Shaping a nanobody against the phosphatase PrpC

The surface this nanobody covers on PrpC, a serine/threonine protein phosphatase from Pseudobutyrivibrio, includes an exposed strand and a neighbouring stretch of helices and loops. CDR3 starts out lying along the strand, while CDR2 and part of the framework face the adjoining stretch.

Target sequence: MSYKTDVNTDIGTKKEVNQDSLLVKQGKTAAGDVVCVACLCDGMGGLSQGEMASSSFVRRIDEWFRNELPGALSKEEKTEELSANDMDNKSLKQVQIQLNLIVQQMNEKLKEYGRTQGFRIGTTVVMMVIVNDEYLVMNVGDSRAYVFTNSQIGLLTHDHSYVQQQMDLGKMTYEEAVNSDKKSILLQCIGASEEVKPDFYTGSCNKGENYLLCSDGLWRKLDPNEIVKIAAQRDGLKKLTELVKNRGETDNISGLLISI

Starting nanobody: QVQLVESGGALVQPGGSLRLSCAASGFPGDYYATSWYRQAPGKEREWVAAINTEGGTTSYEDSVKGRFTISRDDARNTVYLQMNSLKPEDTAVYYCARLEYVRNTRWFYWGQGTQVTVSS

Every structure and every change in binding here is a computed prediction, and none is measured. Numbering runs sequentially along each chain rather than by an antibody scheme. Residues named up to 120 are the binder's, and all higher numbers are the target's. Each variant is made from the baseline, the best design so far, and compared with it.

Q: In CDR2, E54 only brushes the target's D168 and G170, and T57 hydrogen-bonds to the G170 backbone. How does a variant with E54F and T57R stack up against the starting design?

A: It is predicted to be ahead, and becomes the baseline. F54 rests against L169 and G170. R57 bonds to the K171 backbone, lies along K171, M172 and T173, and forms a salt bridge with E176. Removing an acid near D168 and placing a positive charge near E176 could both suit this acidic patch.

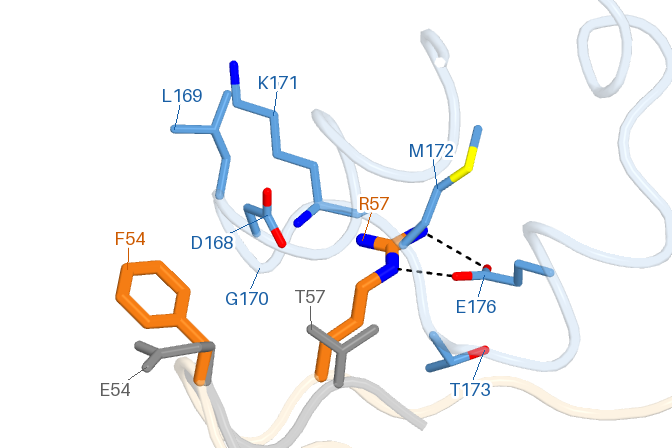
T57R and E54F beside target residues D168 to T173 and E176, with old side chains in gray, new ones in orange and the target's in blue. Only one of the repeated predictions is pictured each time, with dashes for its possible hydrogen bonds; the discussion ignores those that don't recur across predictions.

Q: S59 in CDR2 hydrogen-bonds to T173 and sits against both it and E176, while Y109 in CDR3 grazes Q152. Are S59F and Y109M likely to strengthen binding?

A: No, predicted binding is far weaker, and the baseline stays. The variant cannot be placed reliably on the target, so its contacts are unknown. A phenyl ring lacks serine's hydroxyl and may be too bulky here, though Y109M could also contribute.

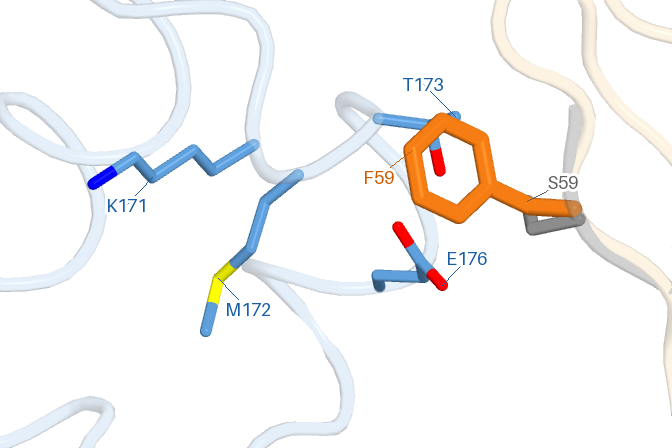
S59F near target residues T173 and E176, with the variant laid onto the earlier design's pose.

Q: W107 in CDR3 spreads across the target's V147, Q152, I153 and G154, and Y109 just reaches Q152. Would you expect W107Y with Y109Q to destabilise the complex?

A: Yes, the complex is predicted to be much less stable, and the pair is dropped. No dependable binding arrangement emerges. Tyrosine may be too small to cover the strand as tryptophan does, but this variant and the previous one both remove Y109, so its loss remains a possible cause.

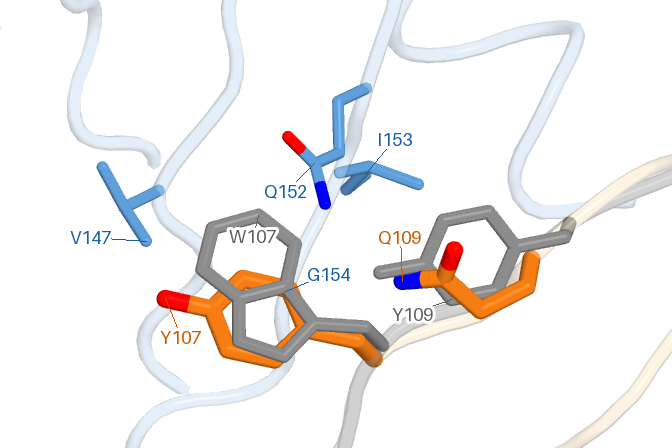
W107Y and Y109Q with target residues V147, Q152, I153 and G154.

Q: Y32 in CDR1 lightly touches Q164 and M167, while R57 holds the K171 backbone and pairs with E176. What's the binding verdict on Y32E with R57T?

A: Unfavorable: predicted binding is weaker, so neither is kept. E32 finds no lasting contact. T57 returns to the G170 backbone and touches T173, and framework W110 gains contact with P224. The lost salt bridge is a plausible cost, as is adding an acid near an acidic surface.

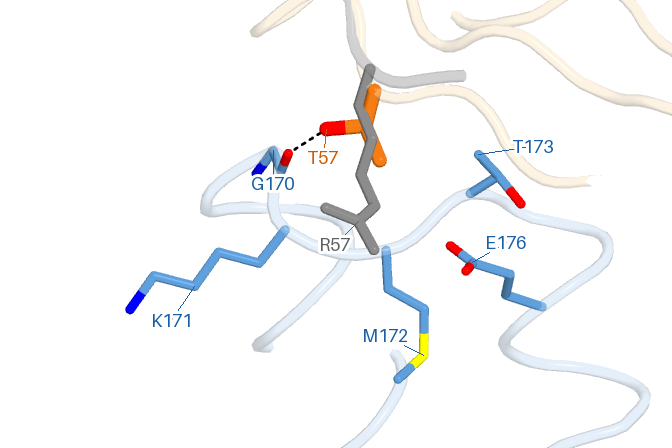
R57T beside target residues G170 to T173 and E176.

Q: F54 lies against L169 and G170, and T105 in CDR3 against G154. Is a variant with F54I and T105I predicted to be the better binder?

A: Yes, it is predicted better, and both mutations join the baseline. I54 keeps only G170, whereas I105 reaches L156 as well as G154. Elsewhere, N52 gains contact with T173 and W110 loses I153. The added hydrophobic contact with L156 is an appealing explanation, although neither mutation is tested alone.

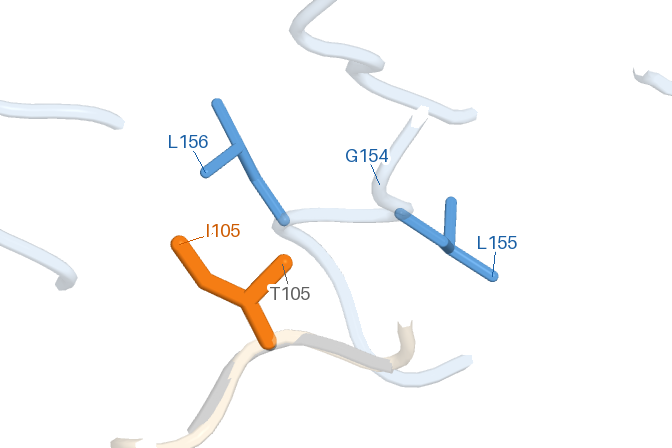
T105I against target residues G154, L155 and L156.

Q: S59 bonds to T173. F108 in CDR3 pairs its backbone with that of I153 and nestles against I153 and P224. Could you say whether S59G with F108M is likely to hurt the interaction?

A: Yes, it is predicted to hurt, and the baseline stands. G59 hardly reaches T173. M108 keeps the backbone bond and the P224 contact but no longer packs against I153. R106 also loses a bond to Q164 and sits near the like-charged R144. Losing the hydroxyl, the ring or both probably loosens the fit.

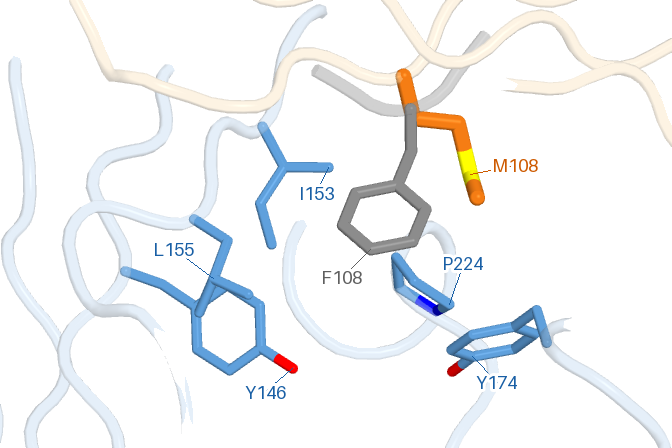
F108M among target residues I153, L155, Y174 and P224.

Q: In CDR3, Y101 skims H158, Q164 and D168. R106 pairs backbone to backbone with L155 and also bonds to Q164 and the T157 backbone. How does Y101L with R106Y stack up against the baseline?

A: Roughly level in predicted binding, so it is not adopted. L101 has no consistent partner. Y106 retains the pairing and packing with L155, and trades arginine's other bonds for packing and a hydrogen bond with H158. Backbone pairing needs no particular side chain, which may explain the tolerance.

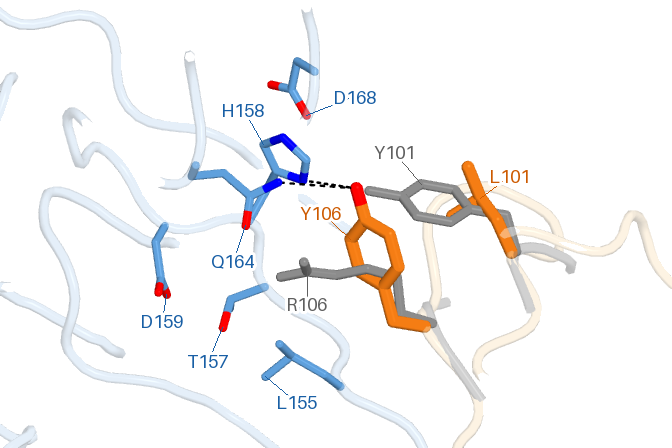
R106Y and Y101L with target residues L155, T157, H158, Q164 and D168.

Q: R57 bonds to the K171 backbone and bridges to E176, and S59 sits between T173 and E176. Are R57I and S59N likely to strengthen binding?

A: No, they are predicted to weaken it greatly, and are discarded. I57 touches only T173, and A50 loses its contact there. N59 hydrogen-bonds to both T173 and E176, and W47 gains a bond to E175. These new bonds apparently cannot offset the loss of arginine's charge and reach, or asparagine may itself fit poorly.

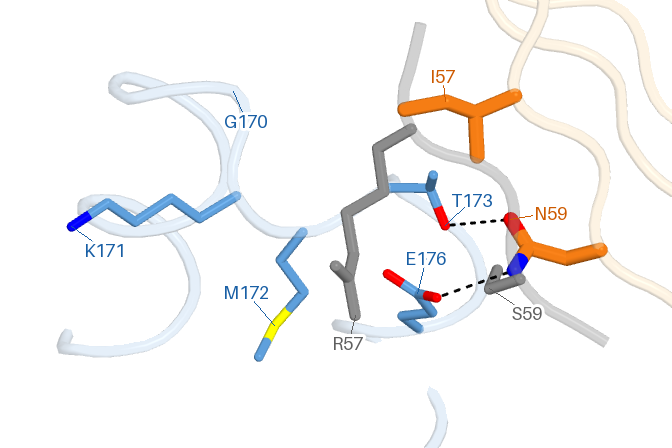
R57I and S59N beside target residues G170 to T173 and E176.

Q: N52 in CDR2 bonds to the M172 backbone and touches T173, the hydrogen-bond partner of S59. Would you expect N52Q with S59N to destabilise the complex?

A: Yes, the predicted loss is large, and the baseline is unchanged. Q52 still touches T173 but gives up the backbone bond, while N59 again bonds to T173 and E176. Nearby, A50 loses T173, I54 loses G170 and R57 loses M172. Larger side chains may be nudging CDR2 out of place. Both variants containing S59N fare badly, though neither isolates it.

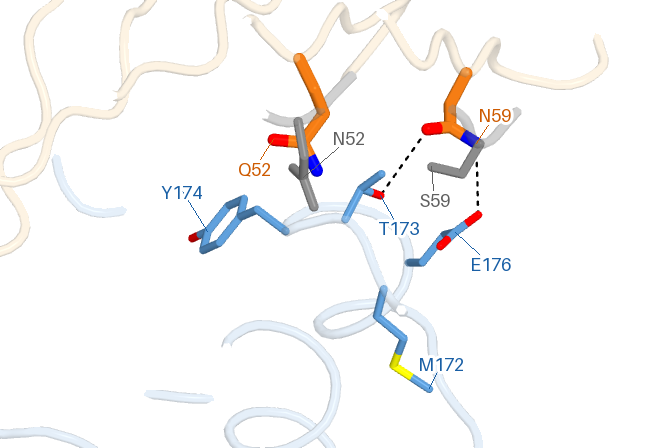
N52Q and S59N with target residues M172, T173, Y174 and E176.

Q: Y31 in CDR1 has no regular contact with the target, whereas R57 engages K171, M172 and E176. What's the binding verdict on Y31H with R57N?

A: Unfavorable: computed binding is weaker, and the pair is set aside. H31 stays clear of the target, and N57 manages only a bond to the G170 backbone. Every variant that removes R57 falls behind, which suggests that its long, charged side chain matters, even though another mutation always accompanies the change.

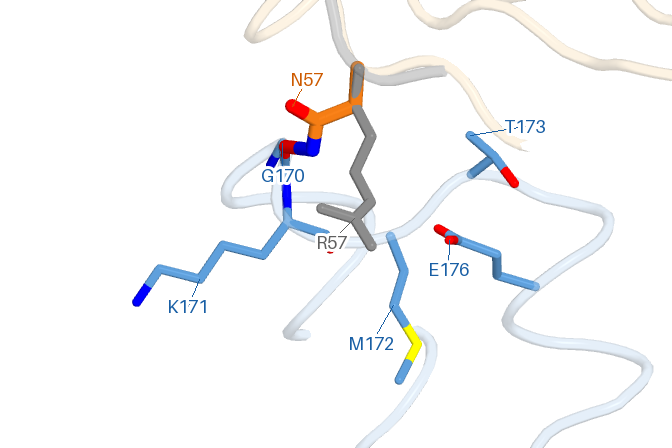
R57N next to target residues G170 to T173 and E176.

Q: L99 in CDR3 leans on Y174, and Y101 makes glancing contact with H158, Q164 and D168. Is a variant with L99I and Y101L predicted to be the better binder?

A: Yes, it is predicted better and becomes the baseline. I99 still meets Y174, and L101 makes no stable contact. A50 gains contact with E175 and I54 with D168, while framework E44 loses its salt bridge to R247. Contacts at the mutated positions do not explain the gain; the loops may simply settle differently.

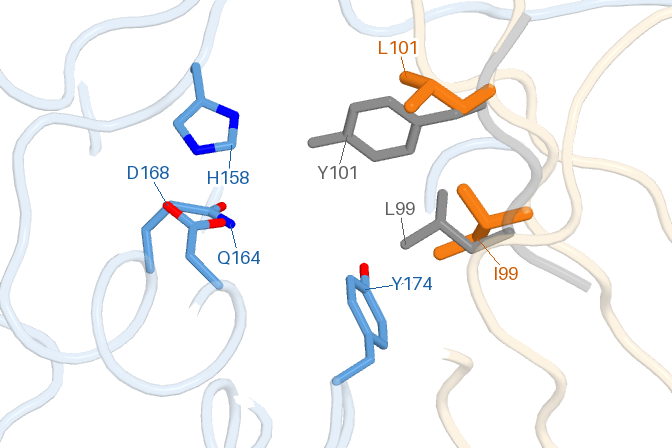
L99I and Y101L with target residues H158, Q164, D168 and Y174.

Q: Neither T34 in CDR1 nor T53 in CDR2 keeps contact with the target. Could you say whether T34M with T53S is likely to hurt the interaction?

A: No, the predicted interaction stays about the same, so the baseline holds. The new side chains also remain off the target, which probably explains it. The salt bridge from E44 to R247 returns, but E44 also lies close to the like-charged E226.

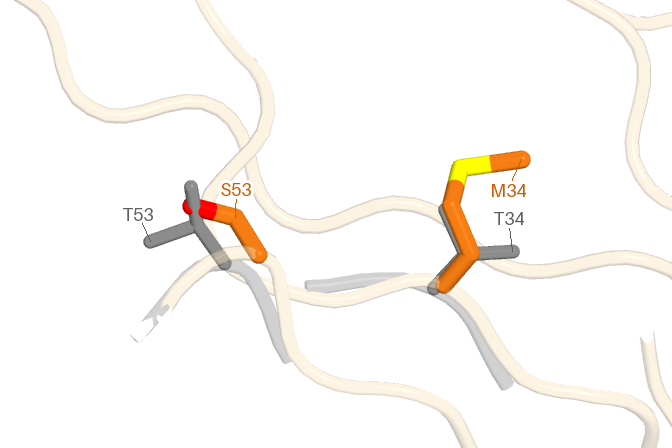
T34M and T53S, with no target residue close enough to be drawn.

Q: A33 and T34 in CDR1 both lack a steady partner on the target. How does A33S with T34L stack up against the baseline?

A: Roughly level by prediction, and neither is carried forward. S33 brushes Y174 and E175, L34 stays out of contact, and E44 again approaches R247 and E226. So light a touch from serine seems to add little.

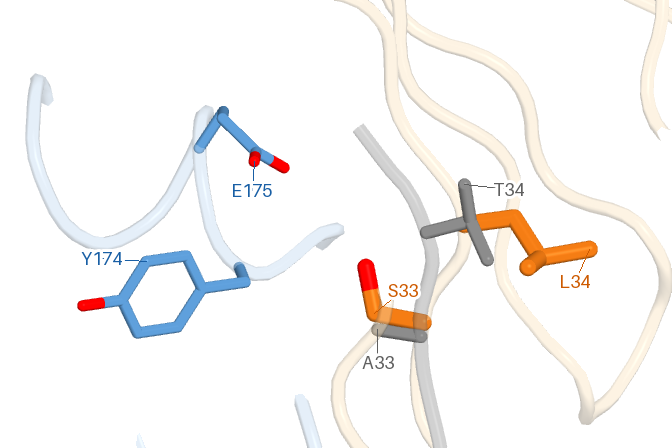
A33S and T34L near target residues Y174 and E175.

Q: Like A33, R103 in CDR3 has no persistent contact with the target. Is A33S with R103N likely to strengthen binding?

A: No, the pair is predicted to be neutral and is not kept. S33 grazes Y174 and N103 finds no partner, so the interface presumably has little to gain or lose.

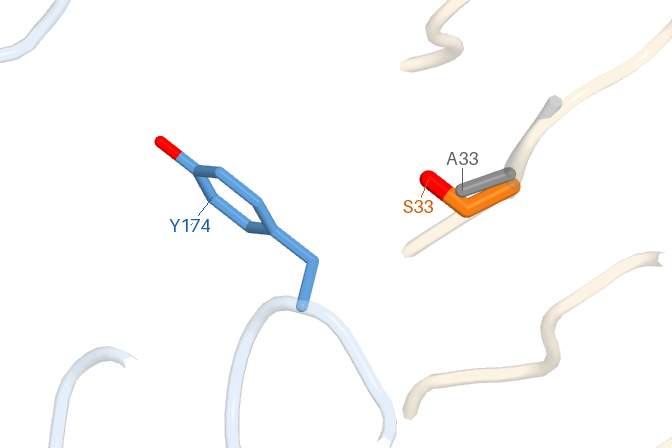
A33S beside target residue Y174.

Q: P28 and G29 in CDR1 make no sustained contact with the target. Would you expect P28T with G29S to destabilise the complex?

A: No, modelled stability is about the same, and the baseline remains. Neither new residue engages the target. The baseline's hydrogen bond from Y32 to Q164 disappears, as do the contacts of A50 with E175 and I54 with D168, while E44 regains R247. These shifts may be minor or may cancel.

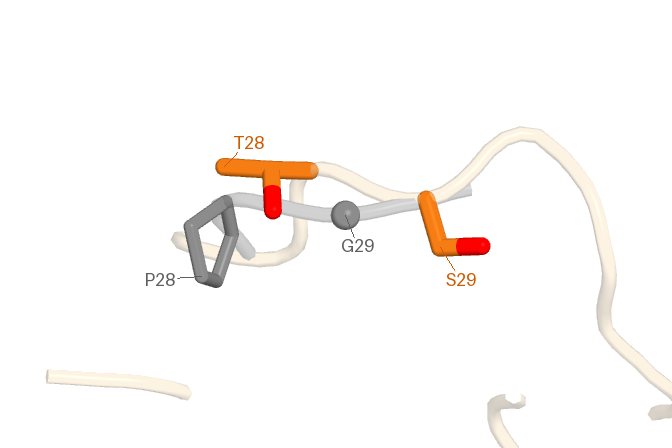
P28T and G29S, with the old binder laid onto the new pose and no target residue near enough to be drawn.

Q: Y32 hydrogen-bonds to Q164, and F108 fits among I153, Y174 and P224 while pairing with the I153 backbone. What's the binding verdict on Y32N with F108V?

A: Unfavorable: predicted binding is far weaker, and both are rejected. N32 loses hold of the target. V108 keeps the backbone bond and touches I153 and P224, but neither it nor I99 now reaches Y174. New contacts from I105 to V147 and R106 to H158 do not rescue it. Valine probably underfills the space the ring occupies, though Y32N may share the blame.

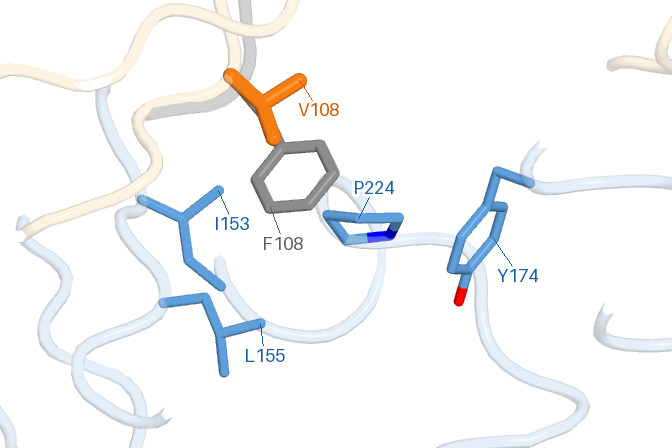
F108V among target residues I153, L155, Y174 and P224.

The best design overall carries E54I, T57R, L99I, Y101L and T105I, and is predicted to bind far better than the start, with a confidently modelled interface.

Final sequence: QVQLVESGGALVQPGGSLRLSCAASGFPGDYYATSWYRQAPGKEREWVAAINTIGGRTSYEDSVKGRFTISRDDARNTVYLQMNSLKPEDTAVYYCARIELVRNIRWFYWGQGTQVTVSS

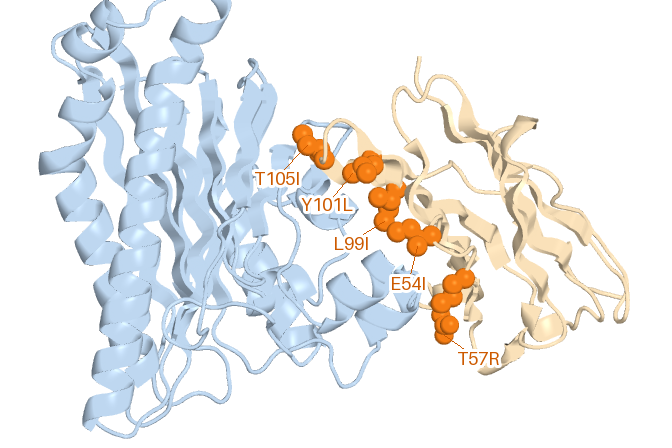
The final complex, with the target in pale blue, the binder in pale orange and side chains that differ from the start as orange spheres.

So what does this target want from a binder? Because the mutations come in pairs, preferences at single positions are inferences. Along the target's strand, the predictions favor a CDR3 whose backbone pairs with L155 and I153 through positions 106 and 108, supported by hydrophobic side chains: isoleucine at 105, a broad tryptophan at 107 and a phenyl ring at 108. An aliphatic residue at 99 meets Y174, and position 106 appears to accept arginine or tyrosine.

On the acidic stretch, the predictions favor a long, positive arginine at 57 reaching E176, compact hydrogen-bonding residues at 52 and 59, and a nonpolar residue at 54. In the best design, S35, Y37 and W47 surround E175, although no variant tests them.

The predictions argue against removing R57, lengthening N52, replacing S59 with something larger or with glycine, and shrinking W107 or F108. Y32 and Y109, which end up bonding to Q164 and Q152, also seem worth keeping. Mutations at 28, 29, 33, 34, 53 and 103, away from the main contacts, make little predicted difference.